Design review of a minibinder against a Wolinella succinogenes asparaginase domain

The target is the L-asparaginase N-terminal domain-containing protein from Wolinella succinogenes.

Target sequence: MITVINTGGTFNKIYDKVKGELVIYPNCDVIEEVIAKSFYNNIDLRVTGLIYKDSLYMNDEDRAELLKKLELVQTRDVVVVHGTDTMDVSAEYIRTHAPHIAASKRIIFTGAMKPYTIEPAEATSNLTLAIGFLLYAEPKSGIYVAMNGVLGEAEKIVKDRTSGKFIFA

Starting minibinder, 87 residues: HHNDPAYQRAKAERMRRLRALAREVKRMMEGGEDAAYVIQLIRQHFLQVWENDEHTFLMKLIHFVEEAAASGDVARFSRKAEELIRQ

Co-folded model of the target and the binder:
């Protein structure tokens, strides 16, 4: 059993023709659509959401809410769908404020730099990579990132701001 | 931190490409080009951009082409495209 926690990010953006903007709605509809279209209910997933922000606009209260959610979920295995700009900040927040969670759970952050509703390949690939890692790689407890074919411990991966690529640092 | 000169140069180059695309799309629509072909051309540029304002630029341009195809009002399209280019 894997819990998918949706916090928002570009993965979840939908173009609003009336506003002329990309918008993150406070729901999990995009995540549920990816799951329905990609996995055909073959994987036992629980989906929940909170925050619903571009990660650039997340603050310490948001990260505390994420941490509280992680305390409450019953599953060992967790995927966090999160915006890419401060994914590392959220991972570090958990590691430093709740090392007991990092020691007992397998938490993997993922997201996308292109909205699923505009271009589905990246978002689908990243979510699948994260889920596959938890199901089949038998990782140790800890905090991980899976983005665009790059996977590893969160503290060893950064987003290169010039290229937009995730790389080992 | 958007103060990195390398980041700023890369961003500026992507925006120049988007504005050049919008100018080409404007010429194509004014010349009566097929809207579906123009939209396909715009969609190819999503592979080259990563940021919210870049994605918004491309989605606005697609939406303007769609409106023009539905209404036949190319003059309105041209004004909207020009406003977008000037941003």
């Amino acid at each position: 059993m894997i819990t998918v926690i949706n916090t928002g990010g570009t993965f979840n953006k939908i173009y609003d023709k009336v506003k002329g903007e990309l918008v993150i709605y406070p729901n999990c509809d995009v995540i549920e659509e990816v799951i329905a279209k990609s996995f055909y209910n073959n994987i036992d997933l629980r989906v929940t959401g909170l925050i619903y922000k571009d990660s650039l606009y997340m603050n310490d209260e948001d990260r505390a809410e994420l941490l509280k959610k992680l305390e409450l979920v019953q599953t060992r295995d967790v995927v966090v769908v999160h915006g890419t700009d401060t994914m590392d900040v959220s991972a570090e927040y958990i590691r430093t404020h709740a090392p007991h969670i990092a020691a007992s759970k397998r938490i993997i952050f993922t997201g996308a730099m292109k909205p699923y509703t505009i271009e589905p390949a990246e978002a689908t690939s990243n979510l699948t990579l994260a889920i596959g890692f938890l199901l089949y790689a038998e990782p140790k407890s800890g905090i991980y990132v899976a983005m665009n074919g790059v996977l590893g411990e969160a503290e060893k991966i950064v987003k290169d701001r010039t290229s937009g690529k995730f790389i080992f640092a | 931190h958007h103060n990195d000169p390398a980041y700023q140069r890369a961003k500026a180059e992507r925006m120049r490409r988007l504005r050049a695309l919008a100018r080409e799309v404007k010429r194509m629509m004014e010349g009566g080009e097929d809207a579906a072909y123009v939209i396909q051309l715009i969609r190819q540029h999503f592979l080259q951009v990563w940021e919210n304002d870049e994605h918004t630029f491309l989605m606005k341009l697609i939406h303007f082409v769609e409106e023009a195809a539905a209404s036949g009002d190319v003059a309105r399209f041209s004004r909207k495209a020009e406003e977008l280019i000037r941003q």

All structures and binding changes described here are computed predictions, not laboratory measurements.

The first candidate makes two replacements in the binder, Ala10Lys and Glu66His. Ala10, in helix 1, has no consistent contact with the target, while Glu66, in helix 3, forms a salt bridge with target Lys17. Predicted binding is weaker, so the starting design remains the baseline. Neither new residue holds a contact. Losing the charge pair is the likely cost, although its effect cannot be separated from that of Lys10.

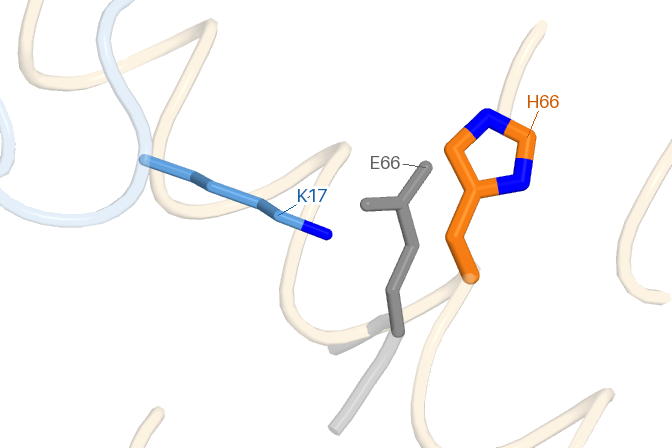
Glu66His beside target Lys17, with the old side chain in gray, the new one in orange and the target in blue. Here and below, any dashes link polar atoms that lie close in one sampled model; the text goes by what most predictions agree on, which may be fewer bonds.

Met59Leu and Glu66Val come next, both in helix 3. Met59 lies against target Tyr15 and Ile118, and Glu66 pairs with target Lys17. The modelled interaction gets much weaker, and the binder can no longer be placed reliably. Valine cannot form the salt bridge, and branched leucine may fit less well than flexible methionine.

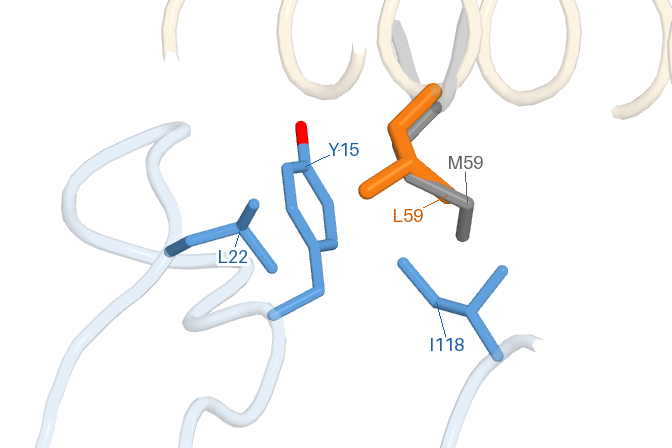
Met59Leu with target Tyr15, Leu22 and Ile118.

On the same helix, Lys60Leu replaces a residue that rests on target Gly20, and His63Ile replaces one that meets target Tyr15 and Lys17. Predicted binding is far weaker. There is no dependable pose to inspect, but this edge of the site may prefer polar side chains to purely hydrophobic ones.

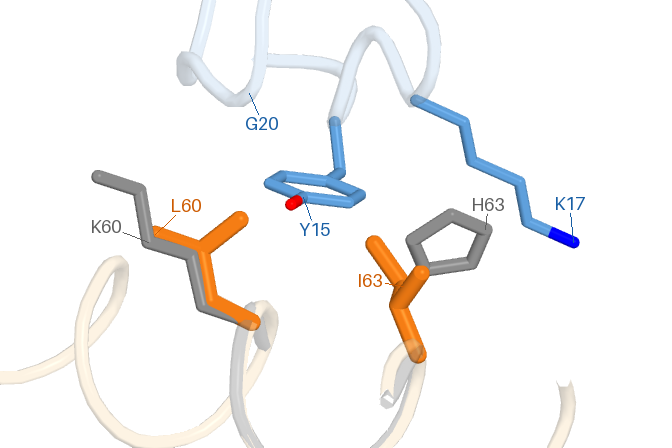
His63Ile and Lys60Leu, overlaid on the baseline pose, with target Tyr15, Lys17 and Gly20.

Another candidate combines Ala10Gly, Phe46Leu and Lys60Glu. Ala10 has no regular partner, Phe46 in helix 2 leans on target Ile118, and Lys60 touches target Gly20. The result is a much weaker modelled interaction, with the binder's placement uncertain. Glycine could loosen helix 1, and the charge reversal at position 60 could be unfavorable, but no single replacement can be blamed.

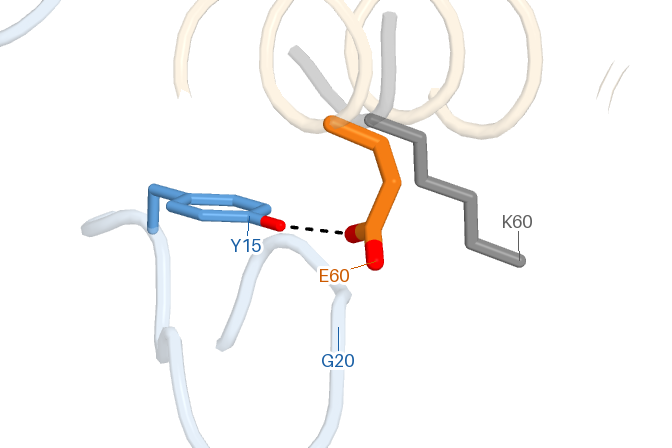
Lys60Glu near target Tyr15 and Gly20.

His1Asn, Trp50Phe and Met59Phe are tried together. The binder's terminal His1 grazes target Arg161, its loop residue Trp50 covers target Met113, and Met59 contacts target Tyr15 and Ile118. Predicted binding becomes far weaker, and no trustworthy arrangement emerges. A smaller ring at position 50 may give up packing, while a rigid ring at 59 may crowd its neighbors.

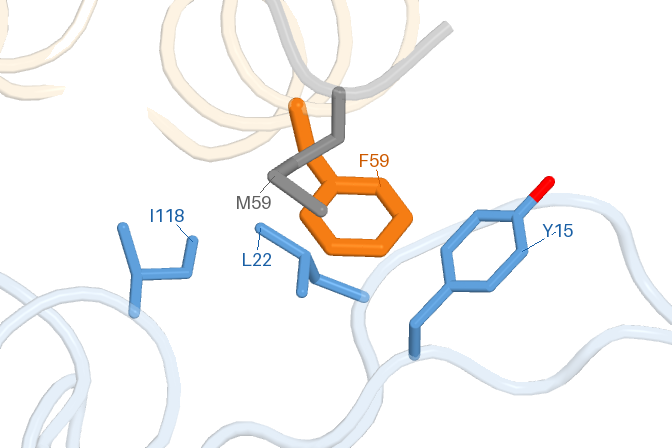
Met59Phe among target Tyr15, Leu22 and Ile118.

His55Ala is paired with Glu66Gln. His55, in helix 3, sits against target Leu22 and Lys114, and Glu66 supplies the salt bridge to target Lys17. The modelled interaction gets much weaker. The pose is too uncertain to give contacts, though alanine would be expected to leave a gap and glutamine lacks the charge that complements lysine.

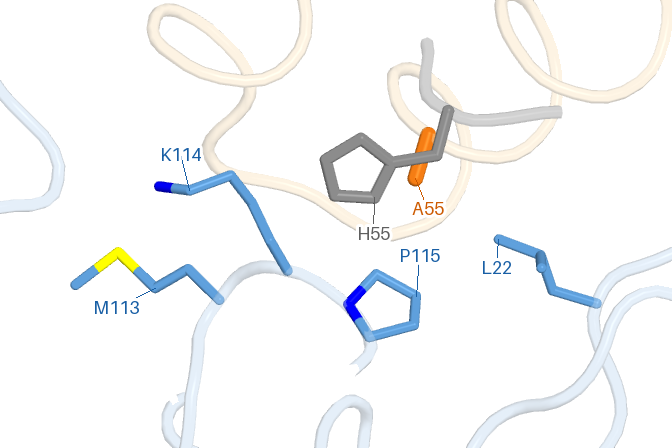
His55Ala with target Leu22, Met113, Lys114 and Pro115.

Ala6Val and Arg14Lys both fall in helix 1, where Ala6 makes no lasting contact and Arg14 only brushes target Thr162. Predicted binding is essentially unchanged, and the baseline stays. Val6 now touches Thr162 lightly and Lys14 does not, which suggests that these positions are peripheral.

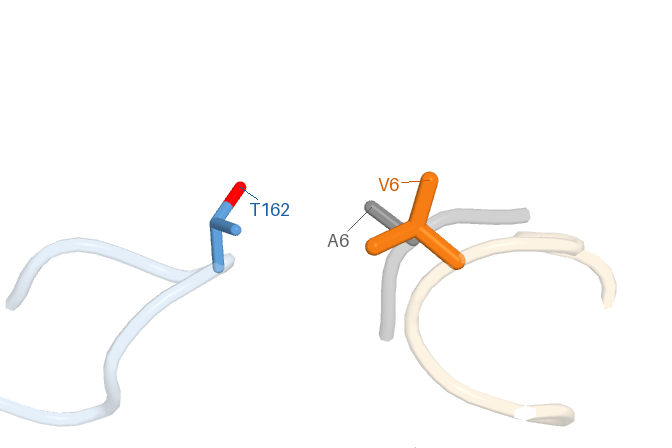
Ala6Val next to target Thr162.

Arg14Lys is then combined with Phe46Gly, altering the faint contact with target Thr162 and the ring that lies on target Ile118. This candidate has far weaker predicted binding. Lys14 has no stable partner, and Gly46 only skims target Lys114 and Ile118. Binder Arg43, His55 and Met59 pick up contacts, but Glu66 loses its salt bridge. Since Arg14Lys is tolerated in the previous candidate, glycine is the likelier cause, as it removes hydrophobic packing and tends to destabilize helices.

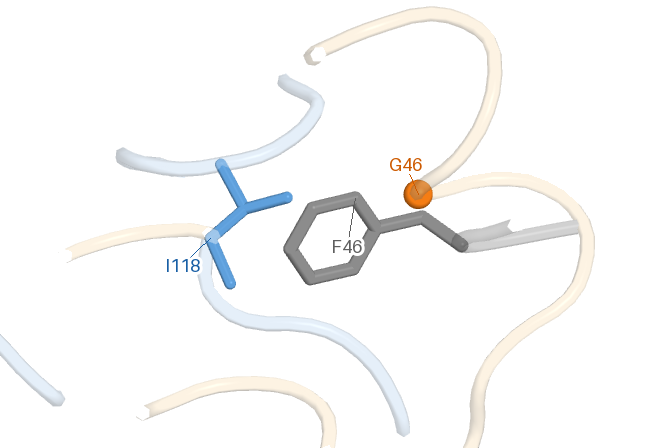
Phe46Gly beside target Ile118.

Lys60Arg is tested alone, changing the helix 3 residue that rests on target Gly20. Predicted binding is stronger, and this candidate becomes the baseline. Arg60 lies against target Tyr15 and hydrogen bonds to the backbone of Gly20. Arginine keeps the positive charge, and its broad, flat end group probably helps by offering both a packing surface and hydrogen bond donors.

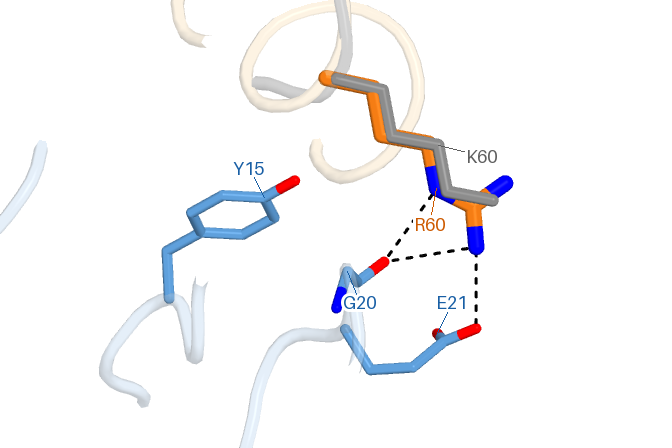
Lys60Arg with target Tyr15, Gly20 and Glu21.

With Arg60 in place, Asn52Asp and Thr56Gln alter the early part of helix 3. Asn52 hydrogen bonds to target Lys13, and Thr56 lightly touches target Gly20, Glu21 and Leu22. The modelled interaction gets weaker, so neither is kept. Asp52 forms a salt bridge with Lys13, Gln56 meets Glu21 and Leu22 and bonds to the latter's backbone, and the backbone of binder Phe46 bonds to target Lys114. However, Asp52 also sits near target Asp54, and repulsion between the two acids may outweigh the added contacts.

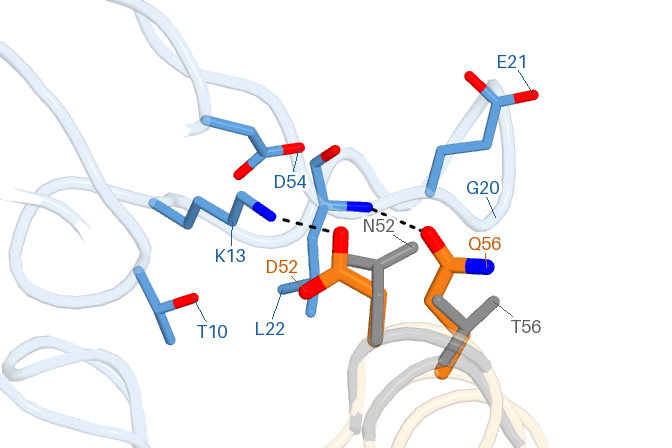
Asn52Asp and Thr56Gln with target Thr10, Lys13, Gly20, Glu21, Leu22 and Asp54.

The next candidate carries Tyr7Trp, Phe46Arg and Glu66Thr. Tyr7, in helix 1, grazes target Arg161 and Thr162, Phe46 contacts target Ile118, and Glu66 pairs with target Lys17. Predicted binding is much weaker. Trp7 makes only glancing contacts, while Arg46 still reaches Ile118 and adds a salt bridge to target Glu119. Binder Leu47 and Val49 also gain contacts, but the Lys17 salt bridge disappears, as does the hydrogen bond from binder Arg43 to the Ile118 backbone. Those losses, along with a charge placed beside a hydrophobic residue, plausibly explain the drop.

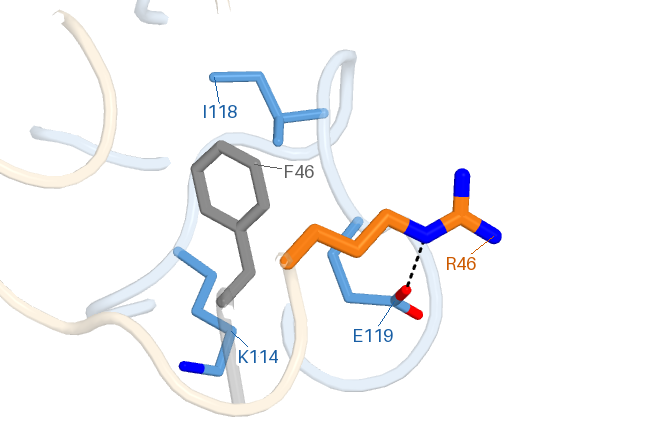
Phe46Arg with target Lys114, Ile118 and Glu119.

Arg43Gln, Asn52Val and Arg60Glu each change a hydrogen bonding residue. Arg43, in helix 2, bonds to the backbone of target Ile118, Asn52 to target Lys13, and Arg60 to the backbone of target Gly20 while lying on Tyr15. The modelled interaction gets far weaker, with no reliable placement of the binder. Valine's side chain cannot hydrogen bond, glutamate's cannot donate to a backbone carbonyl, and glutamine has less reach than arginine, so any of them may contribute.

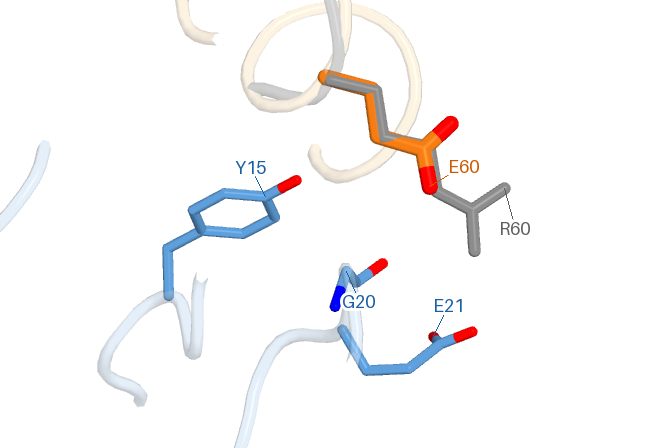
Arg60Glu, overlaid on the baseline pose, with target Tyr15, Gly20 and Glu21.

Leu47Asp and His55Ile follow. Leu47, in helix 2, has no persistent target contact, whereas His55 in this baseline nestles among target Leu22, Lys114 and Pro115. The pair makes predicted binding stronger, and both join Arg60 in the baseline. Ile55 keeps the same neighbors, and Asp47 stays off the target. Elsewhere, binder Arg43 forms a salt bridge with target Glu119, Phe46 touches that same glutamate, and Asn52 hydrogen bonds to target Thr10. Isoleucine probably suits the largely aliphatic surroundings better than histidine, though an indirect effect of Asp47 is also possible.

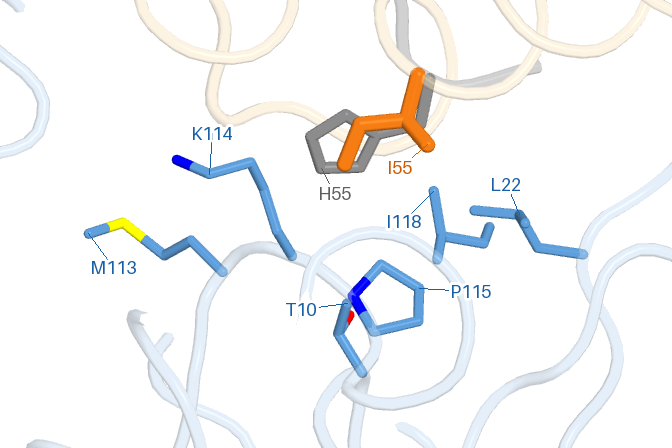
His55Ile with target Thr10, Leu22, Met113, Lys114, Pro115 and Ile118.

Phe46Leu, His63Gln and Phe77Ala are applied to that baseline. Phe46 now contacts target Lys114, Ile118 and Glu119, His63 rests on target Lys17, and Phe77 in helix 4 has no regular target partner. The modelled interaction gets stronger, and all three are carried forward. Gln63 lies against target Tyr15 and Lys17, hydrogen bonding to the tyrosine and to the lysine's backbone. Leu46 retains only Ile118, Ala77 remains away from the interface, and binder His1 settles on target Arg161. The glutamine's hydrogen bonds are the most plausible source of the gain, but they are not tested alone. Leucine is evidently acceptable at position 46 here, despite its earlier appearance in a much weaker candidate.

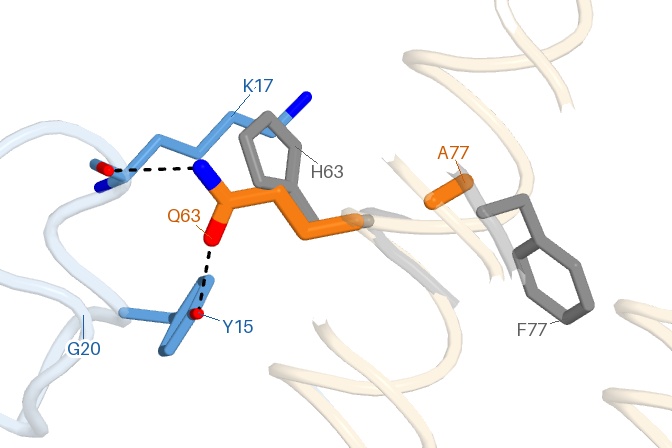
His63Gln and Phe77Ala, with target Tyr15, Lys17 and Gly20.

Met59Tyr is a single replacement of the residue that touches target Tyr15 and Ile118. Predicted binding is weaker, so methionine stays. Tyr59 reaches the same two residues, but binder Ile55 loses contact with target Pro115. The bulkier, stiffer side chain may disturb how helix 3 sits, in line with the poor showing of candidates containing leucine or phenylalanine here.

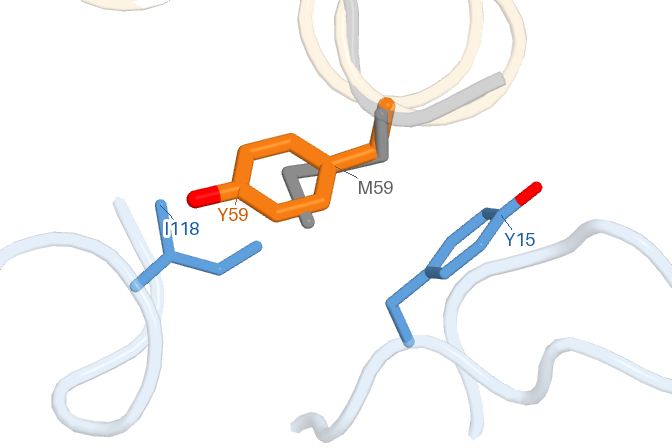
Met59Tyr with target Tyr15 and Ile118.

The best design overall carries Phe46Leu, Leu47Asp, His55Ile, Lys60Arg, His63Gln and Phe77Ala. Its predicted binding is far stronger than that of the starting design, and its interface is modelled with confidence.

Final sequence: HHNDPAYQRAKAERMRRLRALAREVKRMMEGGEDAAYVIQLIRQHLDQVWENDEITFLMRLIQFVEEAAASGDVARASRKAEELIRQ

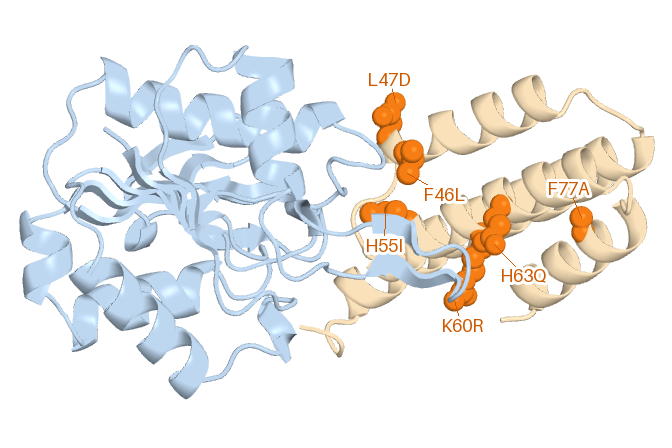
The whole final complex, with the target in pale blue, the binder in pale orange and the side chains that differ from the start as orange spheres.

The predictions favor a binder with a hydrophobic center, built from helix 3, part of helix 2 and the loop between them. That means isoleucine at 55 against target Leu22, Lys114 and Pro115, flexible methionine at 59 against target Tyr15 and Ile118, leucine or phenylalanine at 46 on Ile118, and tryptophan at 50 over target Met113. Around this center they favor well-matched polar groups: neutral Asn52 for target Thr10 and Lys13, Arg43 and Arg60 for the target backbone at Ile118 and Gly20, Gln63 for target Tyr15 and the Lys17 backbone, and acidic Glu66 for the charge of Lys17.

They disfavor acids at binder positions 52 and 60, hydrophobic replacements at 60 and 63, rings or branching at 59, very small residues at 46 and 55, arginine at 46, and loss of the negative charge at 66. Only Lys60Arg and Met59Tyr are tested in isolation, so the other preferences are inferred from combined replacements. Added contacts do not ensure stronger predicted binding, particularly when they bring like charges together or come at the expense of an existing salt bridge.